The target is a Rhodobacterales toxin of the RelE/ParE family, from a type II toxin-antitoxin system. Its binding site is a surface of helices and strands, with a largely nonpolar middle and charged residues at either end.

Target sequence: MRVFVGKAFRKWAGSEAISDEDLCAAAKEAFDGNVEADLGGYLFKKRIARTGGGKSGGFRTIIGFRKKKSDRIFFLYGFPKSSRSNITRREKDALSVNAKALIEADDSQIDALKAKGTIAELECKA

Starting minibinder, 66 residues: DDEEDLALIIILVFLIMIAFVLGIKISSKIRKEAKKYFKKYKKKLKEQFGEDDEELDEVLEDLDED

Computed backbone of the complex, before any changes:
């Protein structure tokens, strides 16, 4: 299992004090089939619990992966549960195009994206 | 509304970044939609991606071309 974050997602996660360890744990749960919703188009909704968040709950993330095709999991977008309940159809469609491109990319293309800083790979304990 | 429009343009800019690195074509529908919003949200995009982000600057310059 390899875990990646989009550039804007990583900046957002940092501003919300979501650690790489939190993301790695959520990715493992998702890869094992534990997600909040299957949105289609290789997209899943995955919740990350908010420490001290109480009633508002945690954060919602949109992840892209397809276990049958790849061992890669991409964190594409995230928001606090308190700000939005769901993404729009237009957002979902755009994210699905992102997910498909990343999942279908070969290793050299992934390396190019990492080298450019478009995505970053997390160091998760296997 | 403005929150949904900002979210959409962030996602579209990210898609265009991927396309630039991978050398793949972006559909005219995606480019048209990104062009609709990028000027209004340019400052907020720089906040979300970083003020010194060269990838973002490349995308914004491409969207500003006719």
């Amino acid at each position: 299992m390899r875990v990646f974050v989009g550039k804007a997602f990583r900046k957002w996660a940092g501003s919300e004090a979501i650690s790489d360890e939190d993301l790695c744990a959520a990715a493992k749960e998702a890869f094992d089939g534990n997600v909040e919703a299957d949105l289609g188009g290789y997209l899943f909704k995955k919740r990350i619990a908010r420490t001290g968040g109480g009633k508002s709950g945690g954060f919602r993330t949109i992840i892209g992966f397809r276990k049958k095709k790849s061992d890669r999991i991409f964190f594409l977008y995230g928001f606090p549960k308190s700000s939005r309940s769901n993404i729009t159809r237009r957002e979902k469609d755009a994210l699905s195009v992102n997910a498909k491109a990343l999942i279908e990319a070969d290793d050299s293309q992934i390396d190019a994206l990492k080298a450019k800083g478009t995505i970053a790979e997390l160091e998760c304990k296997a | 509304d403005d929150e949904e429009d900002l979210a959409l343009i962030i996602i579209l800019v990210f898609l265009i970044m991927i396309a630039f690195v991978l050398g793949i074509k972006i559909s005219s529908k995606i480019r048209k939609e990104a062009k609709k919003y990028f000027k209004k949200y340019k400052k907020k995009l720089k906040e979300q991606f970083g003020e010194d982000d060269e990838e973002l600057d490349e995308v914004l310059e491409d969207l500003d071309e006719d």

All structures and effects on binding described here came from a structure prediction model, so they are presumably reasonable guesses but not measurements.

In the starting design, helix 1 supplied most of the interface. Its L8, I11, F14, L15, I18, V21 and L22 formed a nonpolar stripe running from target R90 and E91, past N98, to L113. From helix 2, E33 and Y37 engaged target R90, while F49 rested against target K7 and A8. Binder D53, in a loop, and E55, in helix 3, both formed salt bridges with target K7.

The first variant, F49V, left predicted affinity about the same and was not kept. The smaller valine still reached target K7 but no longer lay against A8, suggesting that a full aromatic ring was not required here.

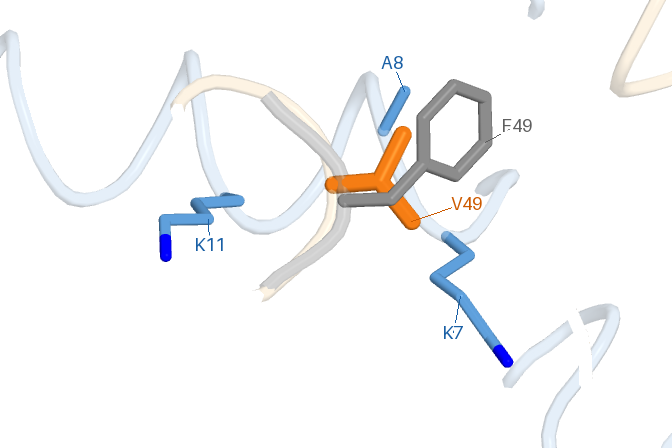
F49V beside target K7, A8 and K11, with the old side chain in gray, the new one in orange and target residues in blue. Each close-up shows one of several predicted models, with close polar atoms joined by dashes; the discussion ignores those that don't recur across predictions.

L8I/I16L/F20R/Y41G was predicted to impair binding. Isoleucine at binder position 8 met target R90 and E91 as leucine had, and the other mutated positions had no steady contact before or after. Binder I18 lost its contact with target L113. Glycine may have destabilized helix 2, but no single mutation could be blamed.

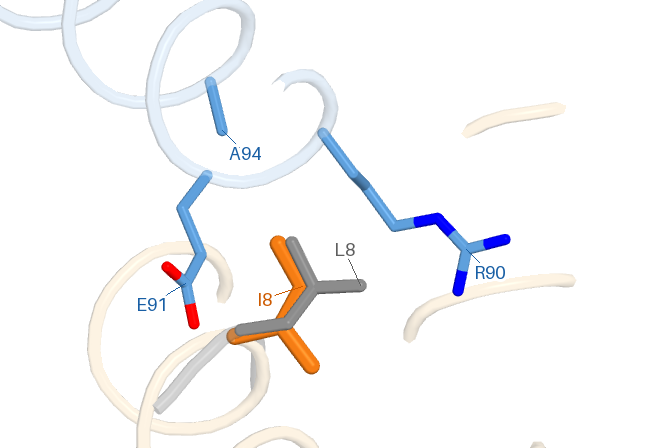
L8I with target R90, E91 and A94.

E47R made no appreciable difference to predicted affinity. Both glutamate and arginine at this helix 2 position only grazed target K11, which was probably why reversing the charge mattered so little. The starting design remained the best design so far.

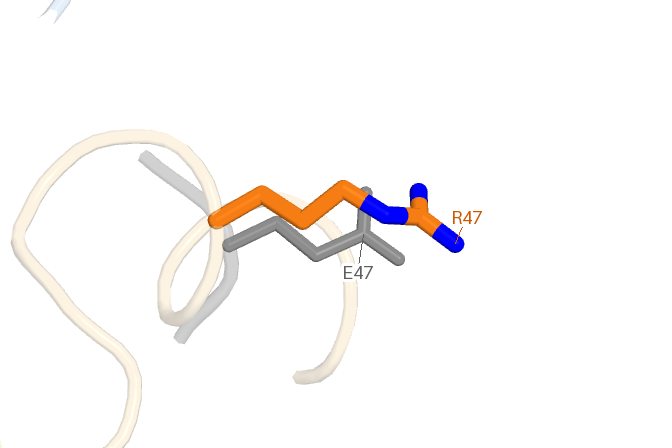
E47R, with no target residue near enough to be drawn.

With I30F, predicted affinity rose, and this variant became the best design so far. Isoleucine in helix 2 had made no steady contact, whereas phenylalanine lay against target D93, A94 and V97. The larger ring apparently bridged the gap to that target helix and widened the buried surface, outweighing the loss of the hydrogen bond from binder Y37 to target R90.

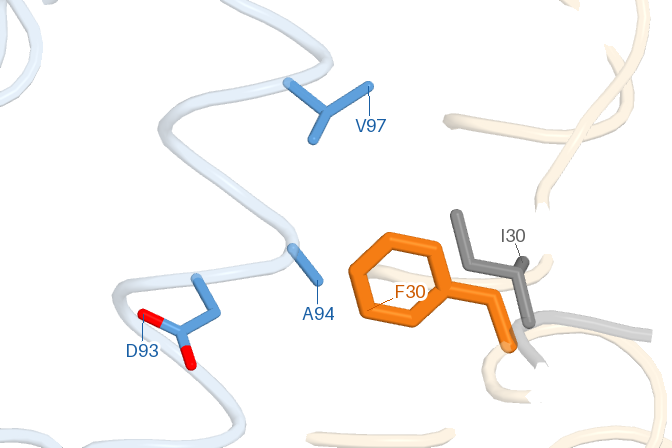
I30F with target D93, A94 and V97.

Adding L8I/F14Q/E47K left predicted affinity roughly level, and it was not carried forward. Binder F14 had nestled among target G6, N98, T118 and I119; glutamine instead hydrogen-bonded to the backbone of target K7, A8 and T118. Polar bonds may therefore have substituted for the ring's packing. Binder positions 8 and 47 kept their previous contacts.

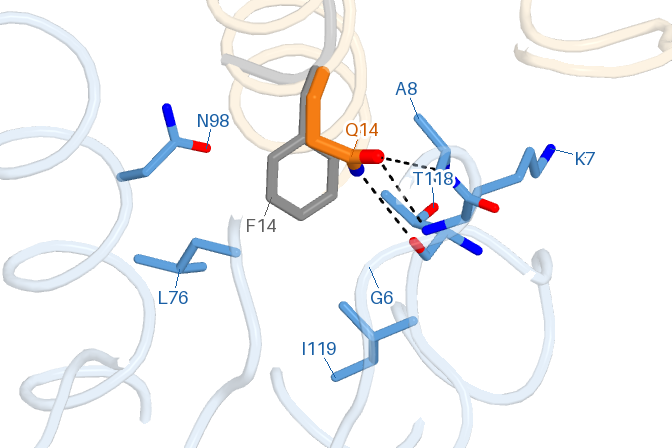
F14Q among target G6, K7, A8, N98, T118 and I119.

Q48D was predicted to impair binding severely. Glutamine in helix 2 had only brushed target A8, K11 and W12, and aspartate made no steady contact. Farther away, binder F30 lost its hold on target D93, A94 and V97, although binder E51 gained a salt bridge with target K11. Aspartate is a poor helix former and may have disturbed the placement of helix 2.

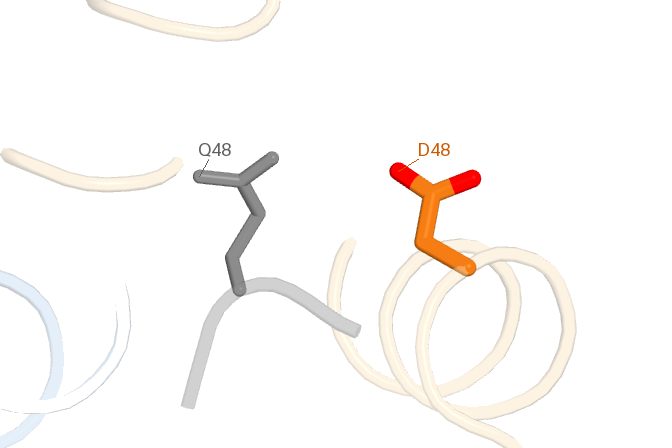
Q48D, with the old binder laid onto the new pose and no target residue close enough to draw.

Predicted affinity also fell sharply with E4G/L12R/D53N/E58N. Binder position 4 lost its contact with target T88, and positions 53 and 58 lost their salt bridges to target K7 and K116, respectively. The new R12 lay at the fringe of target R90. Removing acids while adding a base plausibly suited these positively charged edges poorly, though the mutations' individual shares were unknown.

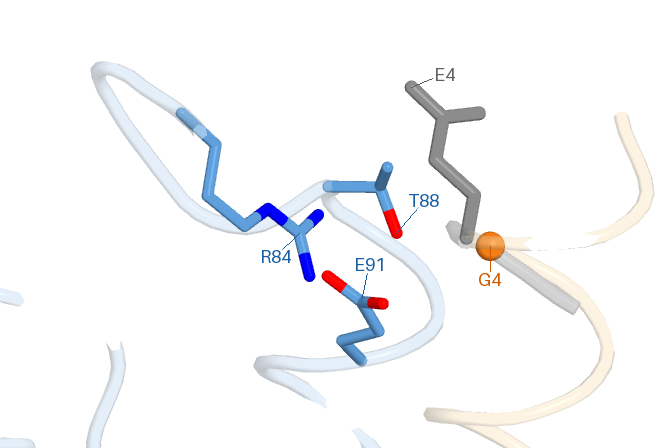
E4G with target R84, T88 and E91.

L8I/F38L/E47K/Q48V lowered predicted affinity. Binder I8 retained target R90 and E91, position 38 stayed off the interface, and positions 47 and 48 lost only faint contacts. Elsewhere, binder F30 slipped away from target D93 while binder Y37 regained its bond to target R90. These small shifts did not clearly explain the result.

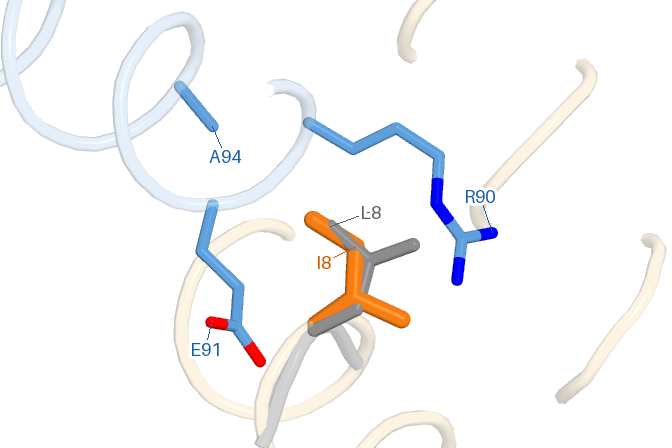
L8I beside target R90, E91 and A94.

F14T/M17S/F30V/Q48W brought a large fall in predicted affinity. Threonine at binder position 14 only skimmed target A8 and N98, and valine at 30 lost the ring's contacts with target D93, A94 and V97. Binder position 17 stayed marginal to target T118, while W48 gained contact with target W12. Shrinking both phenylalanines probably cost more than the tryptophan could repay.

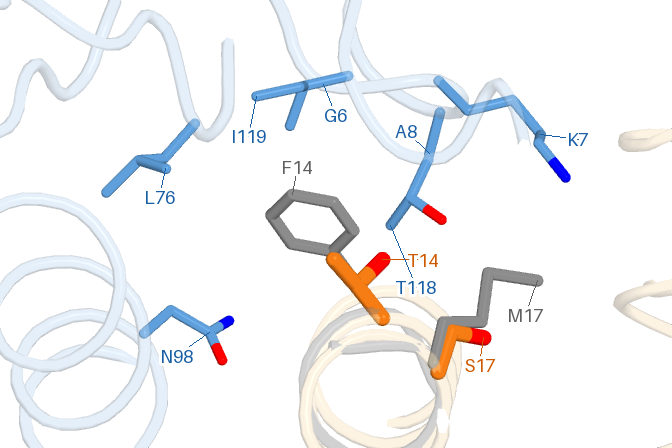
F14T and M17S with target G6, A8, N98, T118 and I119.

I24L/I26V/Q48A was predicted to improve binding and became the best design so far. In the binder's loop, position 24 still only grazed target A101 and position 26 had no steady contact. A48 remained at the edge of target A8 and K11. Binder L15 gained target A94, while F14 lost target N98. The contacts offered little explanation; alanine's preference for helices or a better-seated loop may have helped.

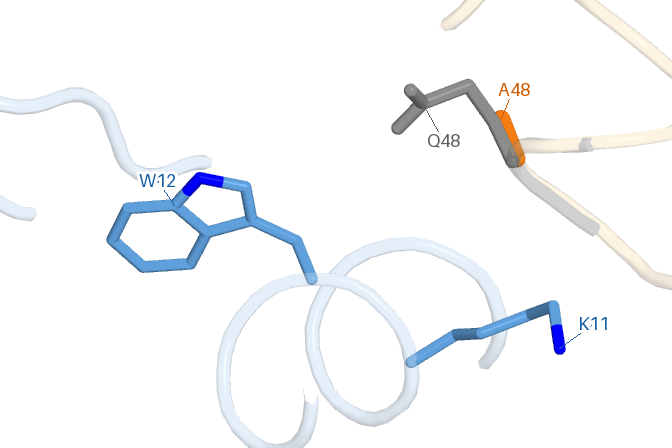
Q48A with target K11 and W12.

For E4R/I18P/F30Y, predicted affinity fell steeply. The binder could no longer be placed reliably on the target, so its new contacts were unknown. Binder E4 had met target T88, I18 had met target N98 and L102, and F30 had covered the patch around target A94. Proline was a likely culprit because it interrupts a helix's backbone hydrogen bonds, but it was not tested alone.

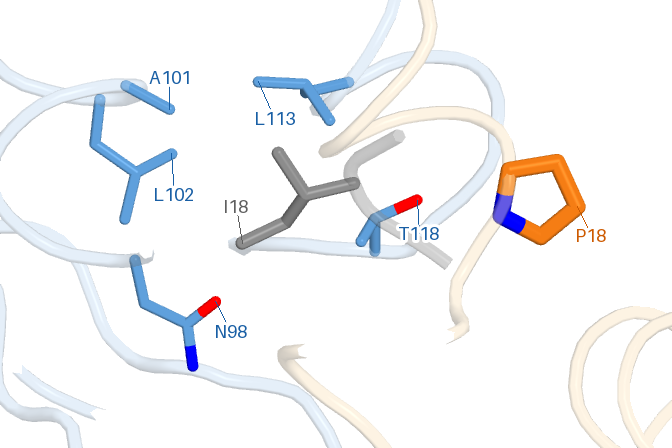
I18P laid onto the earlier design's pose, with target N98, A101, L102, L113 and T118.

A7G/F14H/E47K/D66M raised predicted affinity and was carried forward as the best design so far. Histidine exchanged phenylalanine's packing against target G6, T118 and I119 for a hydrogen bond to the T118 backbone. Binder G7 touched target Y77 more lightly than alanine had, K47 stayed peripheral and M66 made no steady contact. Binder L8 gained a backbone hydrogen bond with target E91, and I18 regained target L113. Helix 1 may have settled more snugly, although the credit belonged to the set as a whole.

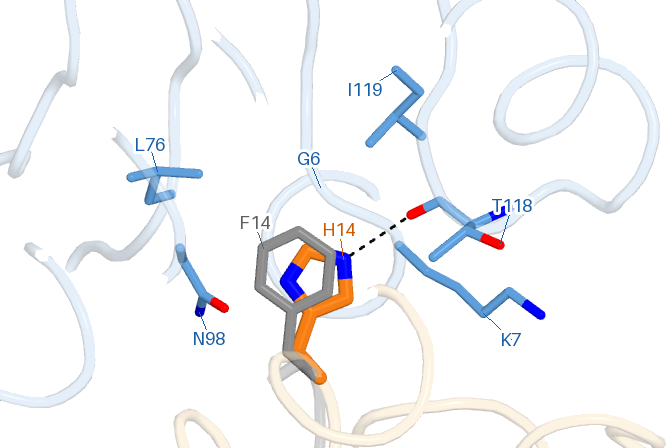
F14H among target G6, K7, L76, N98, T118 and I119.

Predicted affinity held about steady with L15Q, which was not kept. Leucine had lain against target A94, V97 and N98. Glutamine preserved the packing with V97 and N98 and hydrogen-bonded to N98 and the A94 backbone, while binder F30 lost target V97. The new bonds may only have offset that loss and the cost of taking an amide out of water.

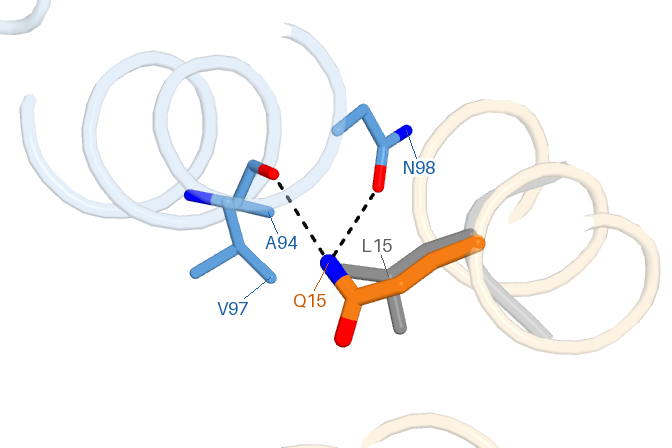
L15Q with target A94, V97 and N98.

I11L was predicted to impair binding. Leucine in the middle of helix 1 kept target Y77, E91 and L95 but lost A94. Binder L15 also lost target A94, and the backbone bond between binder L8 and target E91 disappeared. Since the two side chains are equal in size, this spot appeared to prefer the branching of isoleucine.

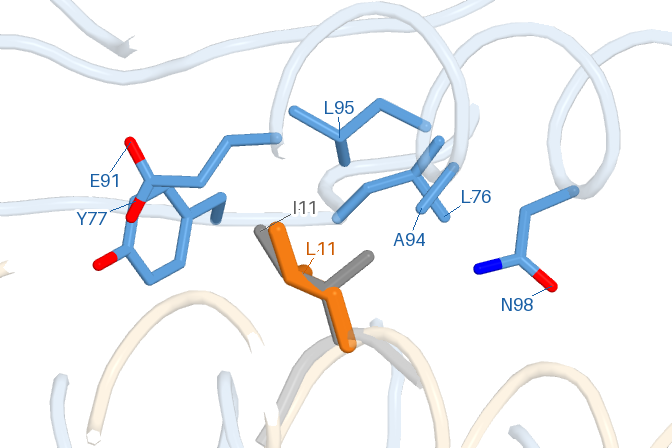
I11L among target L76, Y77, E91, A94, L95 and N98.

E33W sent predicted affinity far down. Glutamate in helix 2 had formed a salt bridge with target R90, whereas tryptophan found no steady partner. The bridge from binder D5 to the same arginine also vanished, as did the contact of binder E3 with target R84. Charge pairing seemed to secure this end of the interface in a way that bulk could not.

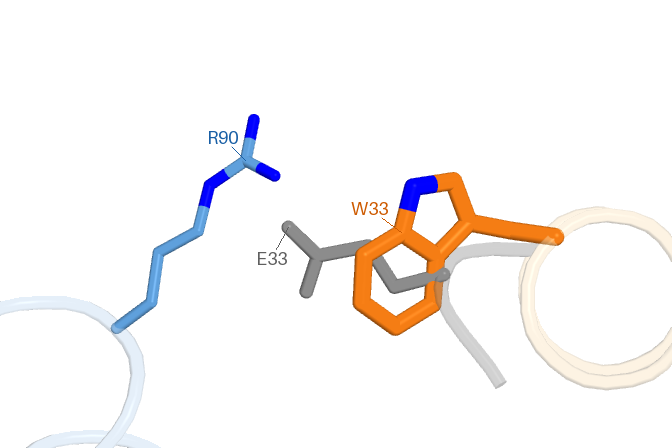
E33W with target R90.

F49E was predicted to impair binding greatly. Glutamate lost the ring's contacts with target K7 and A8 and formed no salt bridge, despite the nearby lysine. Distant contacts also gave way, including binder D5 with target R90. Because valine had been tolerated earlier, the position probably needed nonpolar character more than a ring.

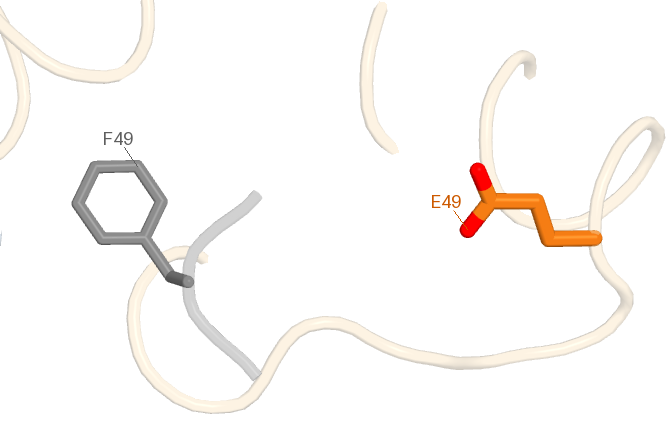
F49E, with the old binder laid onto the new pose and no target residue within drawing range.

With E4Q/L8N/H14Y/E55Y, predicted affinity fell a long way. Binder Y14 made new contacts, including hydrogen bonds to the backbone of target K7 and A8. However, Y55 kept only target K116, giving up glutamate's salt bridge to target K7 and hydrogen bonds to T118. Binder N8 lost target R90, and Q4 loosened from target T88. Losses at both ends of the site presumably outweighed any gain at position 14.

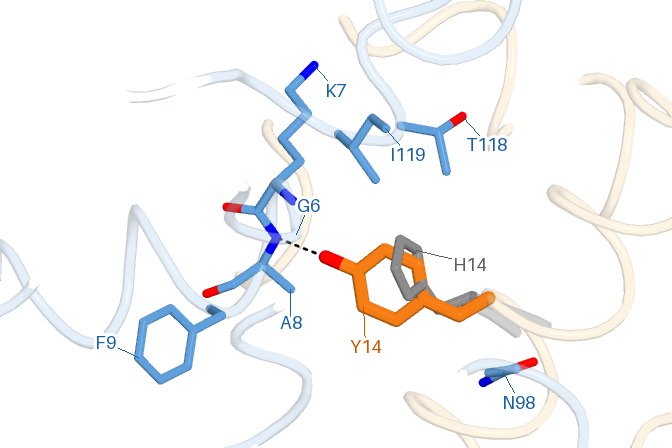
H14Y among target G6, K7, A8, F9, N98, T118 and I119.

D5E/L8K/L12Y/Y37G was predicted to impair binding heavily. Binder E5 lacked aspartate's salt bridge to target R90, K8 kept target E91 but lost R90, and G37 gave up a faint contact with that arginine. Y12 made firmer contact with target A94 than leucine had. Stripping partners from target R90 was a plausible cause, as was placing glycine in helix 2.

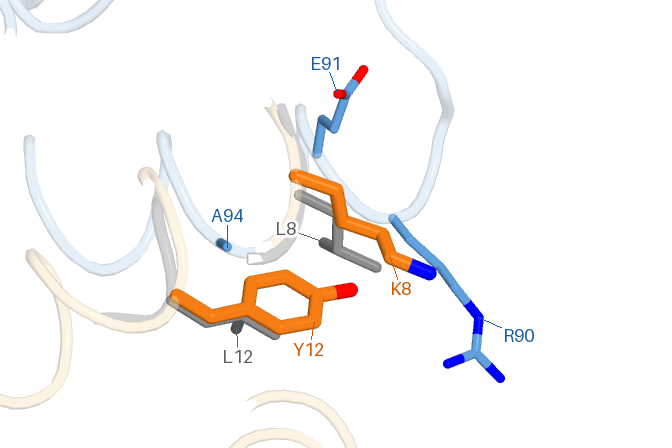
L8K and L12Y with target R90, E91 and A94.

The best design overall carried A7G/F14H/I24L/I26V/I30F/E47K/Q48A/D66M. Its predicted affinity was far above that of the start, and its interface was modelled with confidence.

Final sequence: DDEEDLGLIIILVHLIMIAFVLGLKVSSKFRKEAKKYFKKYKKKLKKAFGEDDEELDEVLEDLDEM

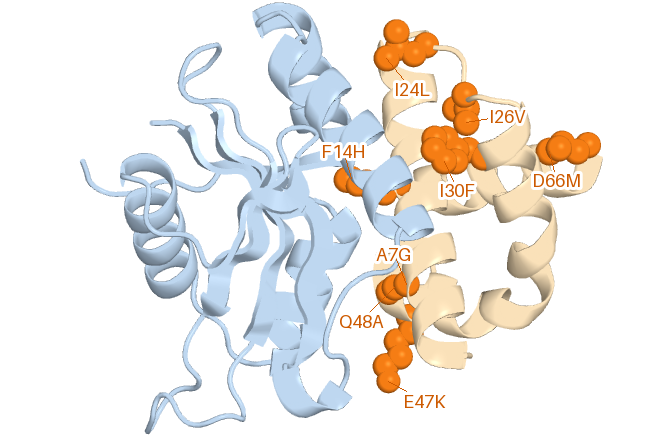
The whole final complex, with the target in pale blue, the binder in pale orange and side chains that differ from the start as orange spheres.

Taken together, the predictions favored a binder helix with a nonpolar face of L8, I11, L15, I18, V21 and L22, laid along the target from R90 to L113. Isoleucine was preferred to leucine at binder position 11, while 15 tolerated glutamine. Position 14 accommodated histidine or glutamine bonded to the target backbone, though neither was tested alone. On helix 2, the predictions favored phenylalanine at 30, reaching target D93, A94 and V97, and a nonpolar residue at 49 beside target K7.

At the edges, they favored acids: binder D5 and E33 for target R90, and binder D53 and E55 for target K7. They disfavored replacing those acids, or introducing aspartate at binder position 48 or glutamate at 49, so negative charge appeared useful only where it found a suitable partner. Variants with proline in helix 1 or glycine in helix 2 were also predicted to bind less well, although each carried other mutations too.